# Mutating a nanobody against the inner membrane protein YjjP

The target is YjjP from Gammaproteobacteria, possibly a single domain of it: MMMEQAYQRGVTRACVQTALLLLQHGAESTVVVQMAQRLGIALGVESVECALTANAVVITTLSNQHCITTVRKIPIKASICKW

The starting binder is a 126-residue nanobody: QVQLQESGGGLVQAGGSLRLSCAASGNISSLIAMGWYRQAPGKERELVASIITEEVIKYADSVKGRFTISRDNAKNTVYLQMNSLKPEDTAVYYCAAMDIFGDIDSFFSASSYDYWGQGTQVTVSS

Backbone model:
């Protein structure tokens, strides 16, 4: 396998963590999506899809025909009060 | 600002082992990655290892299988376990950290690391 699924899972989690950190520091949603996508590509996945909702970040990475999705809730107080 | 404090360097015989530590302090909430670079006399600084998560780690080819990077998030500390040391590993080892707002496209480049420690000398005698 050119990319191990454990590594791809780690990249997907790193993209989600990056998105959450950017949101916590007040980045606009378009910046959050773009940075998550850039990180995944730089780490070797073929594509990154990122969906931001009021309550959650959803990221899917694609590599070697394998999709891995990670969902994390946006902390309600941090996302409402700090933005 | 972020401060990085290295420790654990020293003199060791070839074939030996050494463990480096780097503690991060200050405004560390925006750090996305930490890593180790080294610079031998007369050479350019080069990547040794970098870590984002336990699953996302990059090593220089020259150290794969001998060195292991790890991170203790509770202590905001990154470690470099160096085994099977060779004289060519002799260098000043620098801890580095990347801010999330930096140049993420160059993730494996030294230019993407915003914060640097003062360095710790590792000398491997033959």
């Amino acid at each position: 396998m050119m990319m191990e699924q454990a590594y791809q899972r780690g990249v997907t989690r790193a993209c989600v963590q990056t998105a959450l950190l950017l949101l916590q520091h007040g980045a606009e949603s378009t910046v959050v999506v773009q940075m998550a996508q850039r990180l995944g590509i730089a780490l070797g996945v073929e594509s990154v899809e990122c969906a931001l909702t009021a309550n959650a970040v959803v990221i899917t990475t694609l590599s070697n025909q394998h999709c891995i999705t990670t969902v994390r809730k946006i902390p309600i107080k941090a996302s409402i009060c700090k933005w | 600002q972020v401060q990085l404090q290295e420790s654990g360097g020293g003199l060791v015989q070839a074939g030996g082992s050494l463990r480096l530590s780097c503690a991060a302090s200050g405004n560390i909430s925006s750090l996305i990655a930490m890593g180790w670079y080294r610079q031998a006399p007369g050479k350019e600084r080069e990547l040794v290892a970098s870590i984002i998560t336990e699953e996302v780690i990059k090593y220089a080819d020259s150290v794969k299988g001998r060195f292991t990077i790890s991170r203790d998030n509770a202590k905001n500390t990154v470690y470099l376990q160096m085994n099977s040391l060779k004289p060519e590993d002799t260098a000043v080892y620098y801890c580095a950290a990347m801010d999330i707002f930096g140049d993420i496209d160059s993730f494996f480049s030294a230019s993407s690391y915003d914060y640097w420690g003062q360095g710790t000398q590792v000398t491997v005698s033959s």

Residues are numbered sequentially along each chain, without an antibody numbering scheme. The site is largely helical. The binder's CDR2 loop lies against target G10, V11, R13, A14 and L43, while its CDR3 loop covers target T18, L21, L22, H25, M35, R38 and L39 and also reaches L43.

All structures and changes in binding described here are computed, not measured. Each variant is compared with the parent sequence, the best design up to that point.

## 1. M98I

Binder M98, in CDR3, has no steady contact with the target. When it becomes isoleucine, the predicted result is no net effect on binding.

I98 makes no steady contact either, which probably explains why exchanging one hydrophobic side chain for another matters so little. The parent sequence is unchanged.

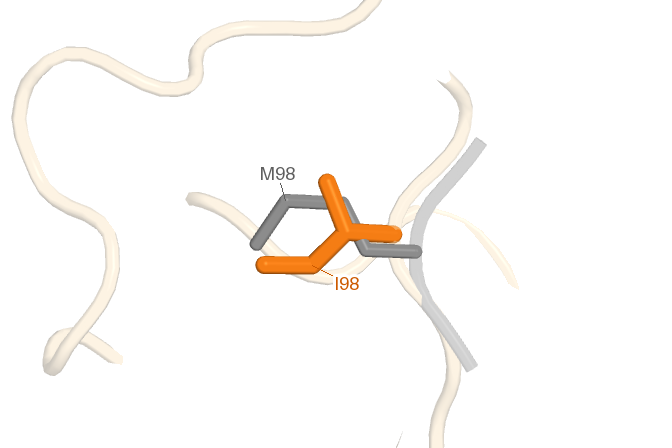
M98I, with no target residue near enough to draw; close-ups show the old side chain in gray, the new one in orange and target residues in blue. Only one of the repeated predictions is pictured each time, with dashes for its possible hydrogen bonds; the description keeps to bonds found in a majority of the models.

## 2. I100L/I104A

In CDR3, I100 packs against target T18, L21 and L22, and I104 against target M35, R38 and L39. Following I100L/I104A, the complex is predicted to be less stable.

The variant has no reliable pose. Leucine branches differently from isoleucine and alanine is much smaller, so either could loosen the hydrophobic packing. Neither is kept.

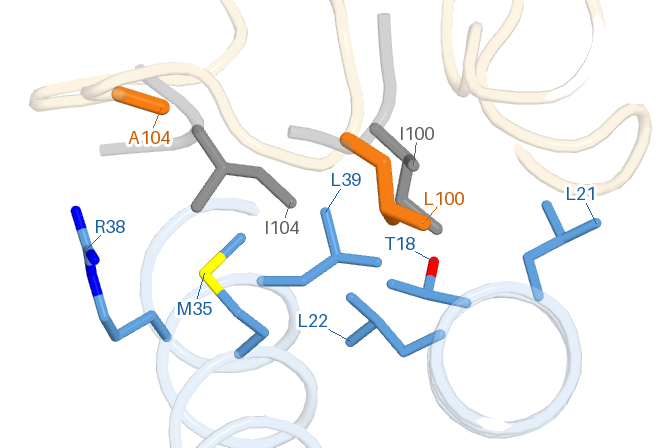
I100L/I104A beside target T18, L21, L22, M35, R38 and L39.

## 3. I52G/F101R

CDR2 residue I52 rests on target L43, and CDR3 residue F101 on target L22 and H25. The modelled interaction of the I52G/F101R variant loses strength against the parent sequence.

Its placement is uncertain. Glycine removes a nonpolar side chain and arginine brings charge to a leucine surface, and either might be responsible. The parent stays.

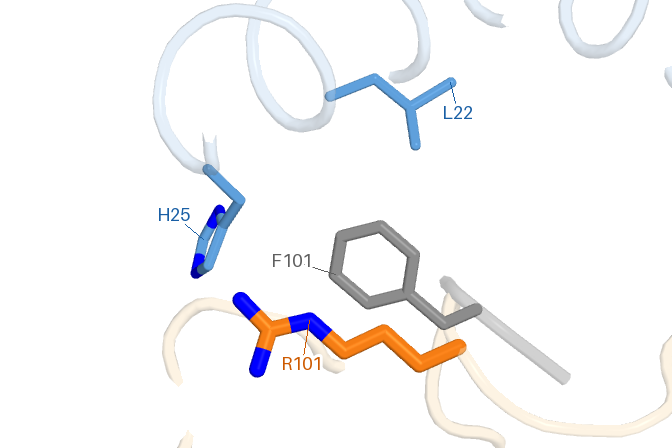
F101R near target L22 and H25, with the variant laid onto the earlier design's pose.

## 4. T53N/K58R/M98I

In CDR2, T53 packs against target A14. Neither K58, in the same loop, nor M98 in CDR3 has a steady partner. With T53N/K58R/M98I, predicted affinity improves.

N53 hydrogen-bonds to target T18 and the backbone of A14, and packs against A14 and Q17. R58 lies against target Y7, and binder E55 gains packing with target R13 and A14. I98 still has no steady contact and was neutral alone, so the gain probably comes from CDR2, where an amide offers hydrogen bonds and a guanidinium group suits an aromatic ring. All three mutations enter the parent sequence.

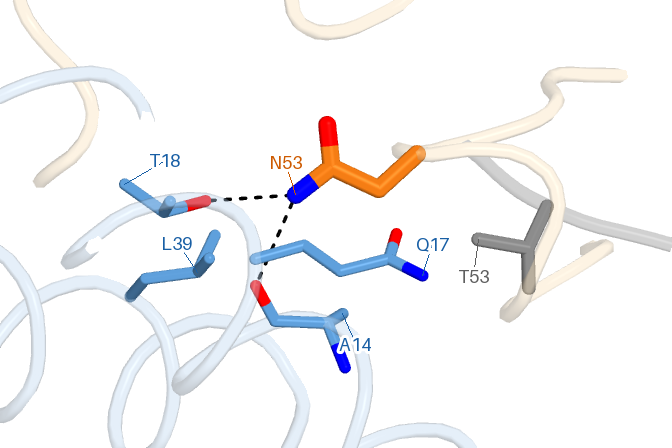
T53N among target A14, Q17, T18 and L39, with the old binder laid onto the new pose.

## 5. E55D/I100F

CDR2 residue E55 forms a salt bridge with target R13, hydrogen-bonds to Q17, and packs along these residues, G10 and A14. Binder I100 sits on target T18, L21 and L22. Changing the binder by E55D/I100F impairs predicted binding.

The shorter D55 keeps the salt bridge but no longer reaches target Q17. The larger F100 trades target T18 for H25. Either loss could account for the decline, and both mutations are dropped.

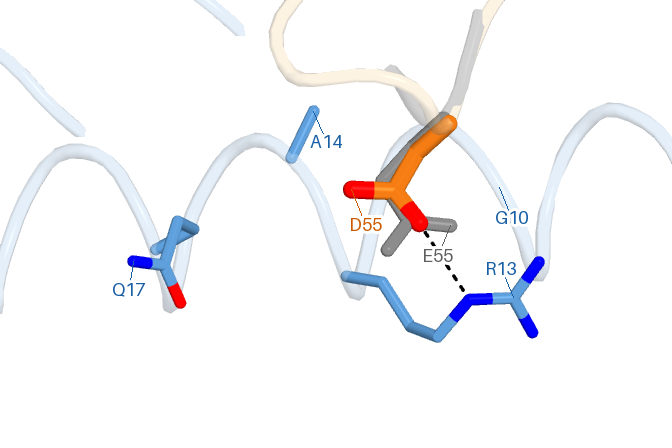
E55D beside target G10, R13, A14 and Q17.

## 6. I52N

This variant changes only binder I52, which packs against target L43. Following I52N, the modelled complex is much less stable.

No dependable pose emerges. Asparagine is close to isoleucine in size, so polarity is the likely problem: a leucine side chain offers an amide no hydrogen-bond partner. The parent keeps I52.

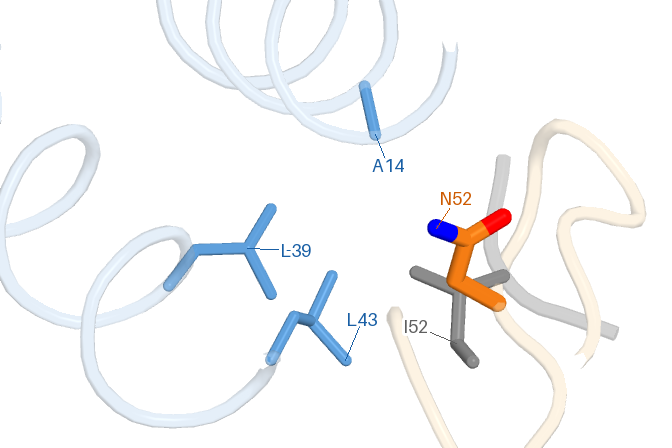
I52N near target A14, L39 and L43.

## 7. V56W/I57V/R58L

In CDR2, V56 nestles among target Y7, G10, V11 and L43, I57 grazes Y7, and R58 packs against it. The V56W/I57V/R58L variant is predicted to bind far more weakly than the parent sequence.

It cannot be placed with confidence. Tryptophan may be too large for the space valine fills, although losing the arginine could also contribute. None of the three is retained.

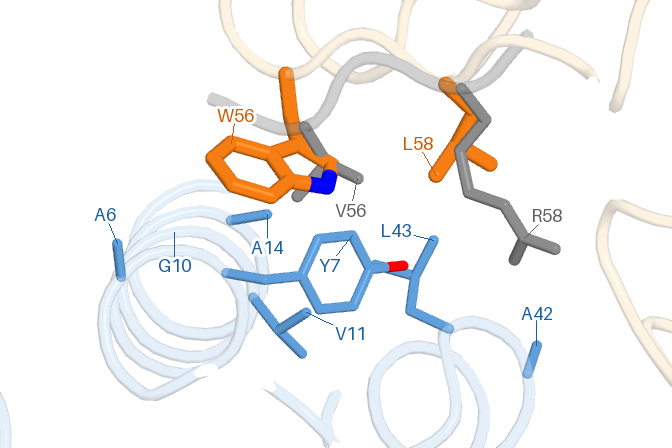
V56W and R58L with target residues including Y7, G10, V11 and L43.

## 8. A110E

CDR3 residue A110 has no steady target contact. With A110E, computed affinity is maintained.

E110 finds no partner either, so the new charge probably stays clear of the interface. Binder I104 loses its contact with target L39, and binder F107 its contact with target L43, at no evident cost. The parent is unchanged.

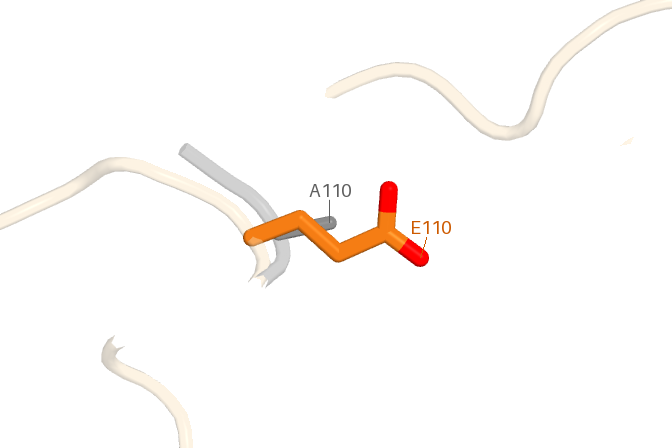
A110E, with no target residue close enough to be drawn.

## 9. D105N

CDR3 residue D105 makes a salt bridge with target R38. The D105N mutation has no net effect on predicted binding.

N105 only brushes target R38 and A42. The salt bridge apparently adds little, perhaps because pairing the charges barely repays the cost of removing their water. D105 stays in the parent.

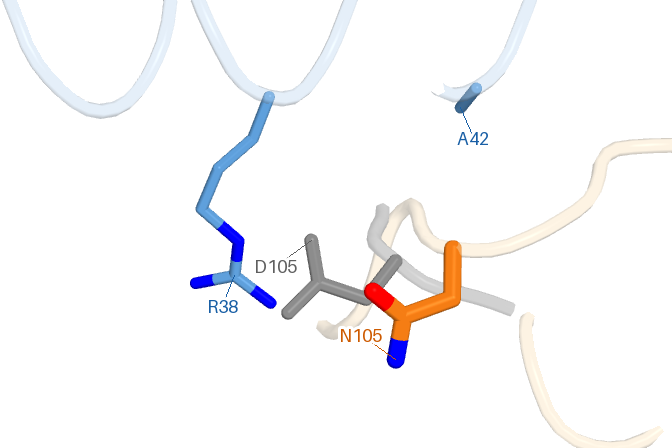
D105N beside target R38 and A42.

## 10. N53E/I100W

Binder N53 hydrogen-bonds to target T18 and the A14 backbone, while binder I100 packs against target T18, L21 and L22. Following N53E/I100W, the complex is expected to be far less stable.

The pose is unreliable. Glutamate cannot donate hydrogen bonds as asparagine does, and tryptophan may overfill the space at position 100. The two effects cannot be separated, and the variant is discarded.

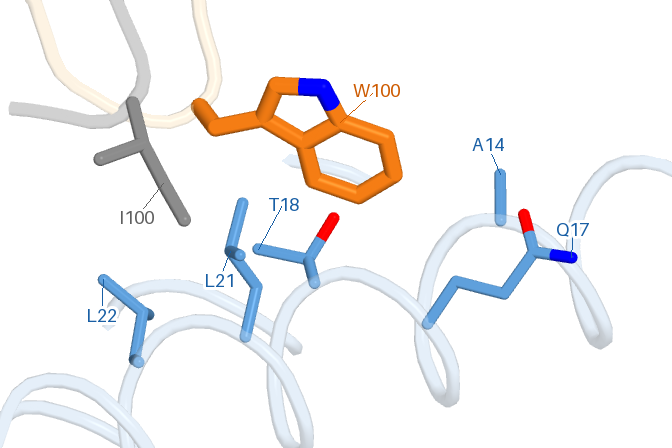
I100W with target A14, Q17, T18, L21 and L22.

## 11. I100R/I104L

Binder I100 again faces target T18, L21 and L22, and binder I104 faces target M35, R38 and L39. The modelled interaction of I100R/I104L loses a great deal of strength against the parent sequence.

There is no trustworthy pose to inspect. A charge pressed against leucines is the more obvious suspect, but the reshaped side chain at 104 may also matter. Both isoleucines remain.

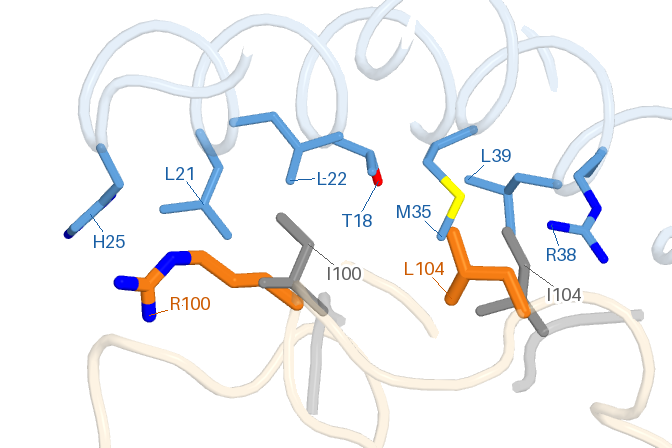
I100R/I104L near target T18, L21, L22, M35, R38 and L39.

## 12. I52G/E55S

Binder I52 touches target L43, and binder E55 pairs with target R13 and hydrogen-bonds to Q17. With I52G/E55S, predicted affinity worsens sharply.

The binder's position is left in doubt. Glycine has no side chain to pack, and serine is too short and uncharged to replace glutamate, so CDR2 plausibly loses two holds at once. Neither mutation is carried forward.

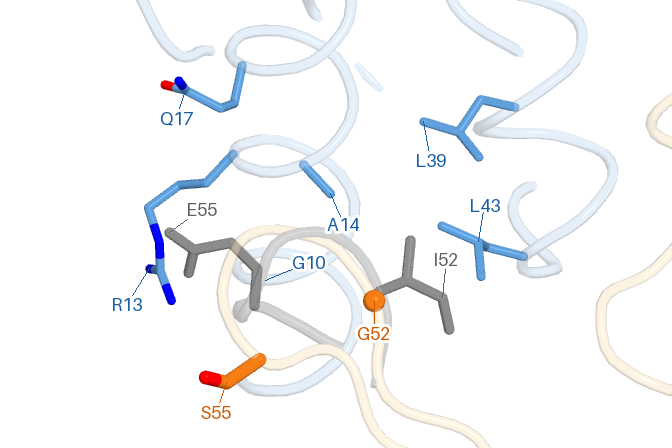
I52G/E55S near target G10, R13, A14, Q17, L39 and L43.

## 13. I32K/I57F/I100M

CDR1 residue I32 lightly touches target L21, binder I57 lightly touches target Y7, and binder I100 packs against target T18, L21 and L22. Changing the binder by I32K/I57F/I100M severely impairs predicted binding.

No convincing pose results. Lysine adds charge near a hydrophobic patch, phenylalanine adds bulk, and methionine is more flexible than isoleucine. Any of these could be the cause, and the parent stands.

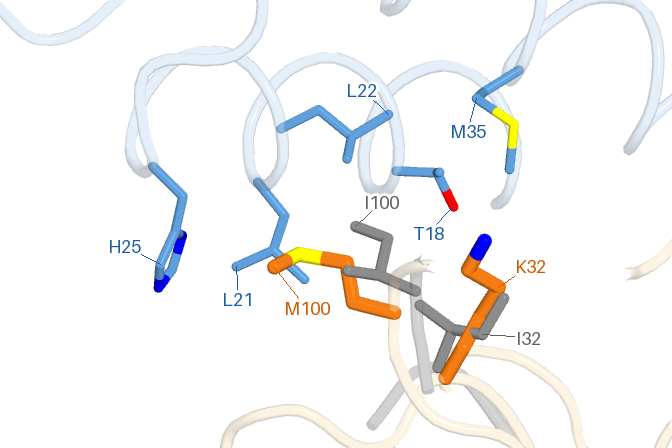
I32K and I100M with target T18, L21, L22, H25 and M35.

## 14. I52A/F108P

Binder I52 packs against target L43, while CDR3 residue F108 only skims target A42 and L43 in this parent. Following I52A/F108P, the complex is predicted to be much more stable.

The pose shifts. A52 still meets target L43, and P108 packs against target R38. Binder I32 gains contact with target L39, binder D61 reaches target M1, and binder D103 makes a backbone hydrogen bond to target R38. Binder N53 gives up its bonds to target A14 and T18.

Trimming two bulky side chains may let the binder settle differently, with proline stiffening CDR3. Unlike glycine or asparagine, alanine also keeps a nonpolar side chain at 52. Neither mutation is tested alone, and the pair enters the parent sequence.

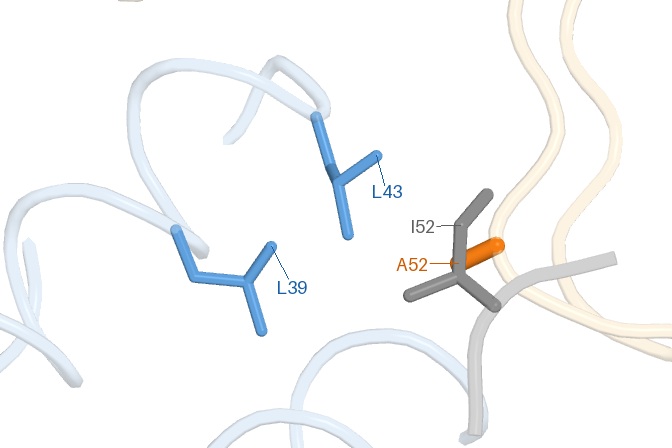
I52A beside target L39 and L43.

## 15. I100V

Binder I100 still packs against target T18, L21 and L22 in the new pose. The I100V variant loses predicted binding strength against the parent sequence.

V100 touches the same residues but is one carbon smaller, so it probably fills the space less completely. This lone mutation suggests that even a small change in fit matters here. I100 is retained.

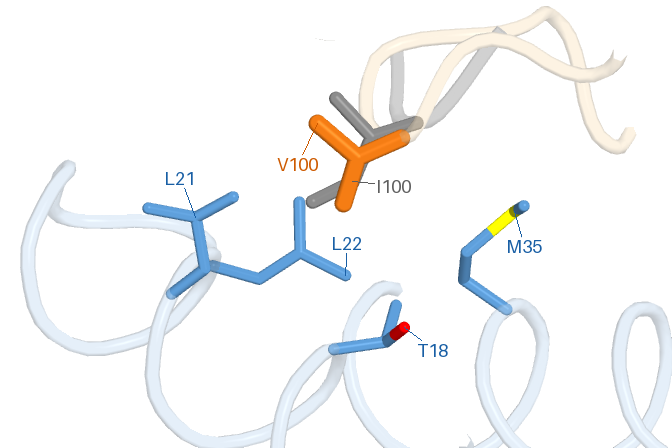
I100V with target T18, L21, L22 and M35.

## 16. R58K/D99N/G102Y

Binder R58 lies against target Y7, and CDR3 residues D99 and G102 make only glancing contact with target M35 and R38. With R58K/D99N/G102Y, computed affinity falls steeply.

The pose cannot be established. Lysine lacks arginine's flat guanidinium group, asparagine removes a charge, and tyrosine may restrict a bend that glycine allows. No single cause can be assigned, and all three are dropped.

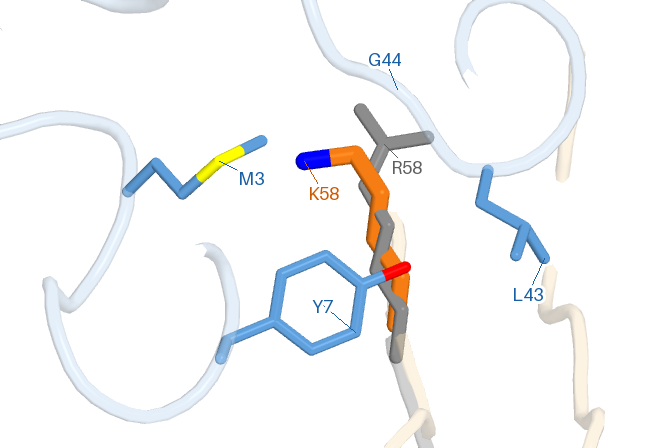
R58K near target M3, Y7, L43 and G44.

## 17. G102Y/D103W

Binder G102 grazes target M35 and R38, and its neighbour D103 makes a backbone hydrogen bond to target R38. Changing the binder by G102Y/D103W impairs predicted binding.

Y102 hardly reaches target R38, and W103 has no steady contact. Binder I104 loses target Q34 and M35, although binder I98 picks up target L39 and binder Y113 picks up target A42. The large rings seem to rearrange CDR3 while adding little packing themselves. The parent is kept.

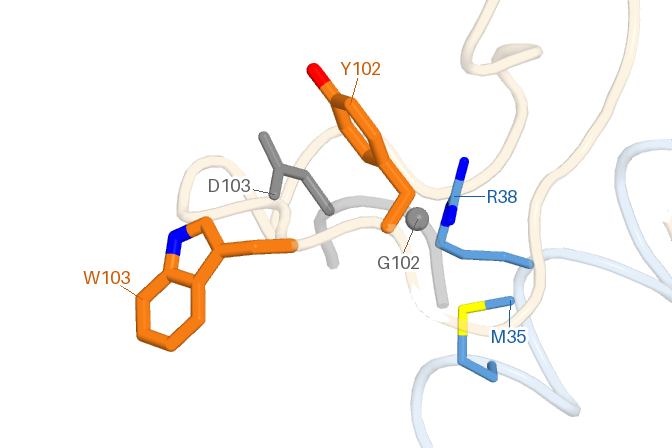
G102Y/D103W beside target M35 and R38.

## 18. R58K/P108F

Binder R58 packs against target Y7, and binder P108 against target R38. Following R58K/P108F, which restores both starting residues, the modelled complex is far less stable.

The pose shifts, and K58 has no steady partner. Binder F107 and F108 lie on target L43, and binder N53 bonds to the backbone of target G10. Meanwhile, binder I32, A52 and D61 lose target L39, L43 and M1, respectively. This suggests that R58, P108 or both support the parent's pose, and both stay.

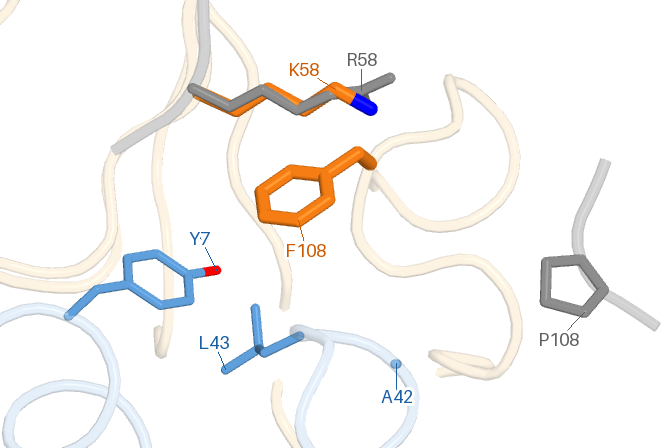
R58K/P108F near target Y7, A42 and L43, with the old binder laid onto the new pose.

## 19. D114Q

CDR3 residue D114 forms a salt bridge with target R38. The D114Q variant gains predicted binding strength over the parent sequence.

Q114 has no steady contact, and binder D103 and S112 lose their backbone hydrogen bonds to target R38. New packing appears between binder I32 and target T18, binder I98 and target L39, and binder F107 and target M35. Releasing the salt bridge may let the loops settle onto the hydrophobic surface. The mutation is carried forward.

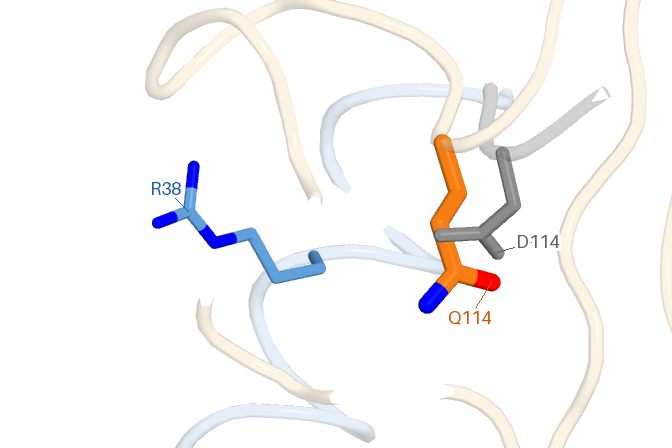
D114Q beside target R38.

## What the target wants from a binder

The best design carries I52A/T53N/K58R/M98I/F108P/D114Q. It has a confidently modelled interface and is predicted to bind far better than the starting nanobody.

Final sequence: QVQLQESGGGLVQAGGSLRLSCAASGNISSLIAMGWYRQAPGKERELVASIANEEVIRYADSVKGRFTISRDNAKNTVYLQMNSLKPEDTAVYYCAAIDIFGDIDSFPSASSYQYWGQGTQVTVSS

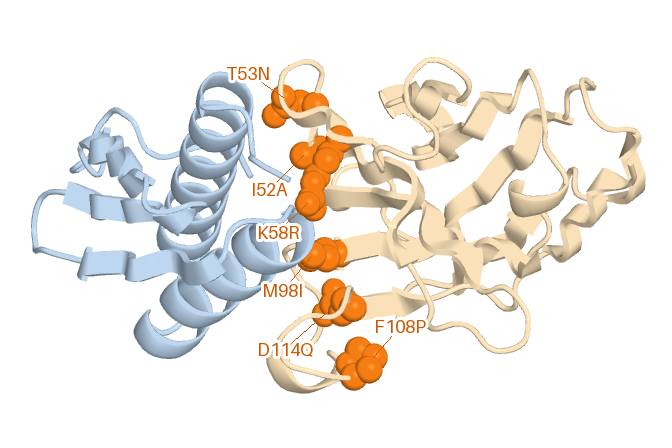
The whole final complex, with the target in pale blue, the binder in pale orange and side chains that differ from the start as orange spheres.

The predictions favor closely fitted hydrophobic side chains across the target's helices. Binder I100 covers target T18, L21 and L22, and every variant replacing it fares worse, though only valine is tested alone. Beside it, aromatic F101 covers target L22 and H25. Binder I32 and I98 meet target L39, I104 and F107 meet target M35, and Y113 meets target A42.

In CDR2, the predictions favor compact nonpolar residues, with A52 on target L43 and V56 against target Y7, G10, V11 and L43. They also favor an acidic E55 paired with target R13 and an arginine at 58 against target Y7, although the evidence for these comes from combined mutations. Alanine at 52 is favored in company with proline at 108.

Target R38 does not appear to need an acidic partner. Removing the charge at binder position 105 is neutral and removing it at 114 helps, and the final design engages R38 through F107 packing and a backbone hydrogen bond from S109.

The predictions argue against a polar side chain at binder position 52 and against shrinking I100. Less directly, they disfavor glycine at 52, charges facing the target's leucines, and large rings at binder positions 56, 100, 102 and 103.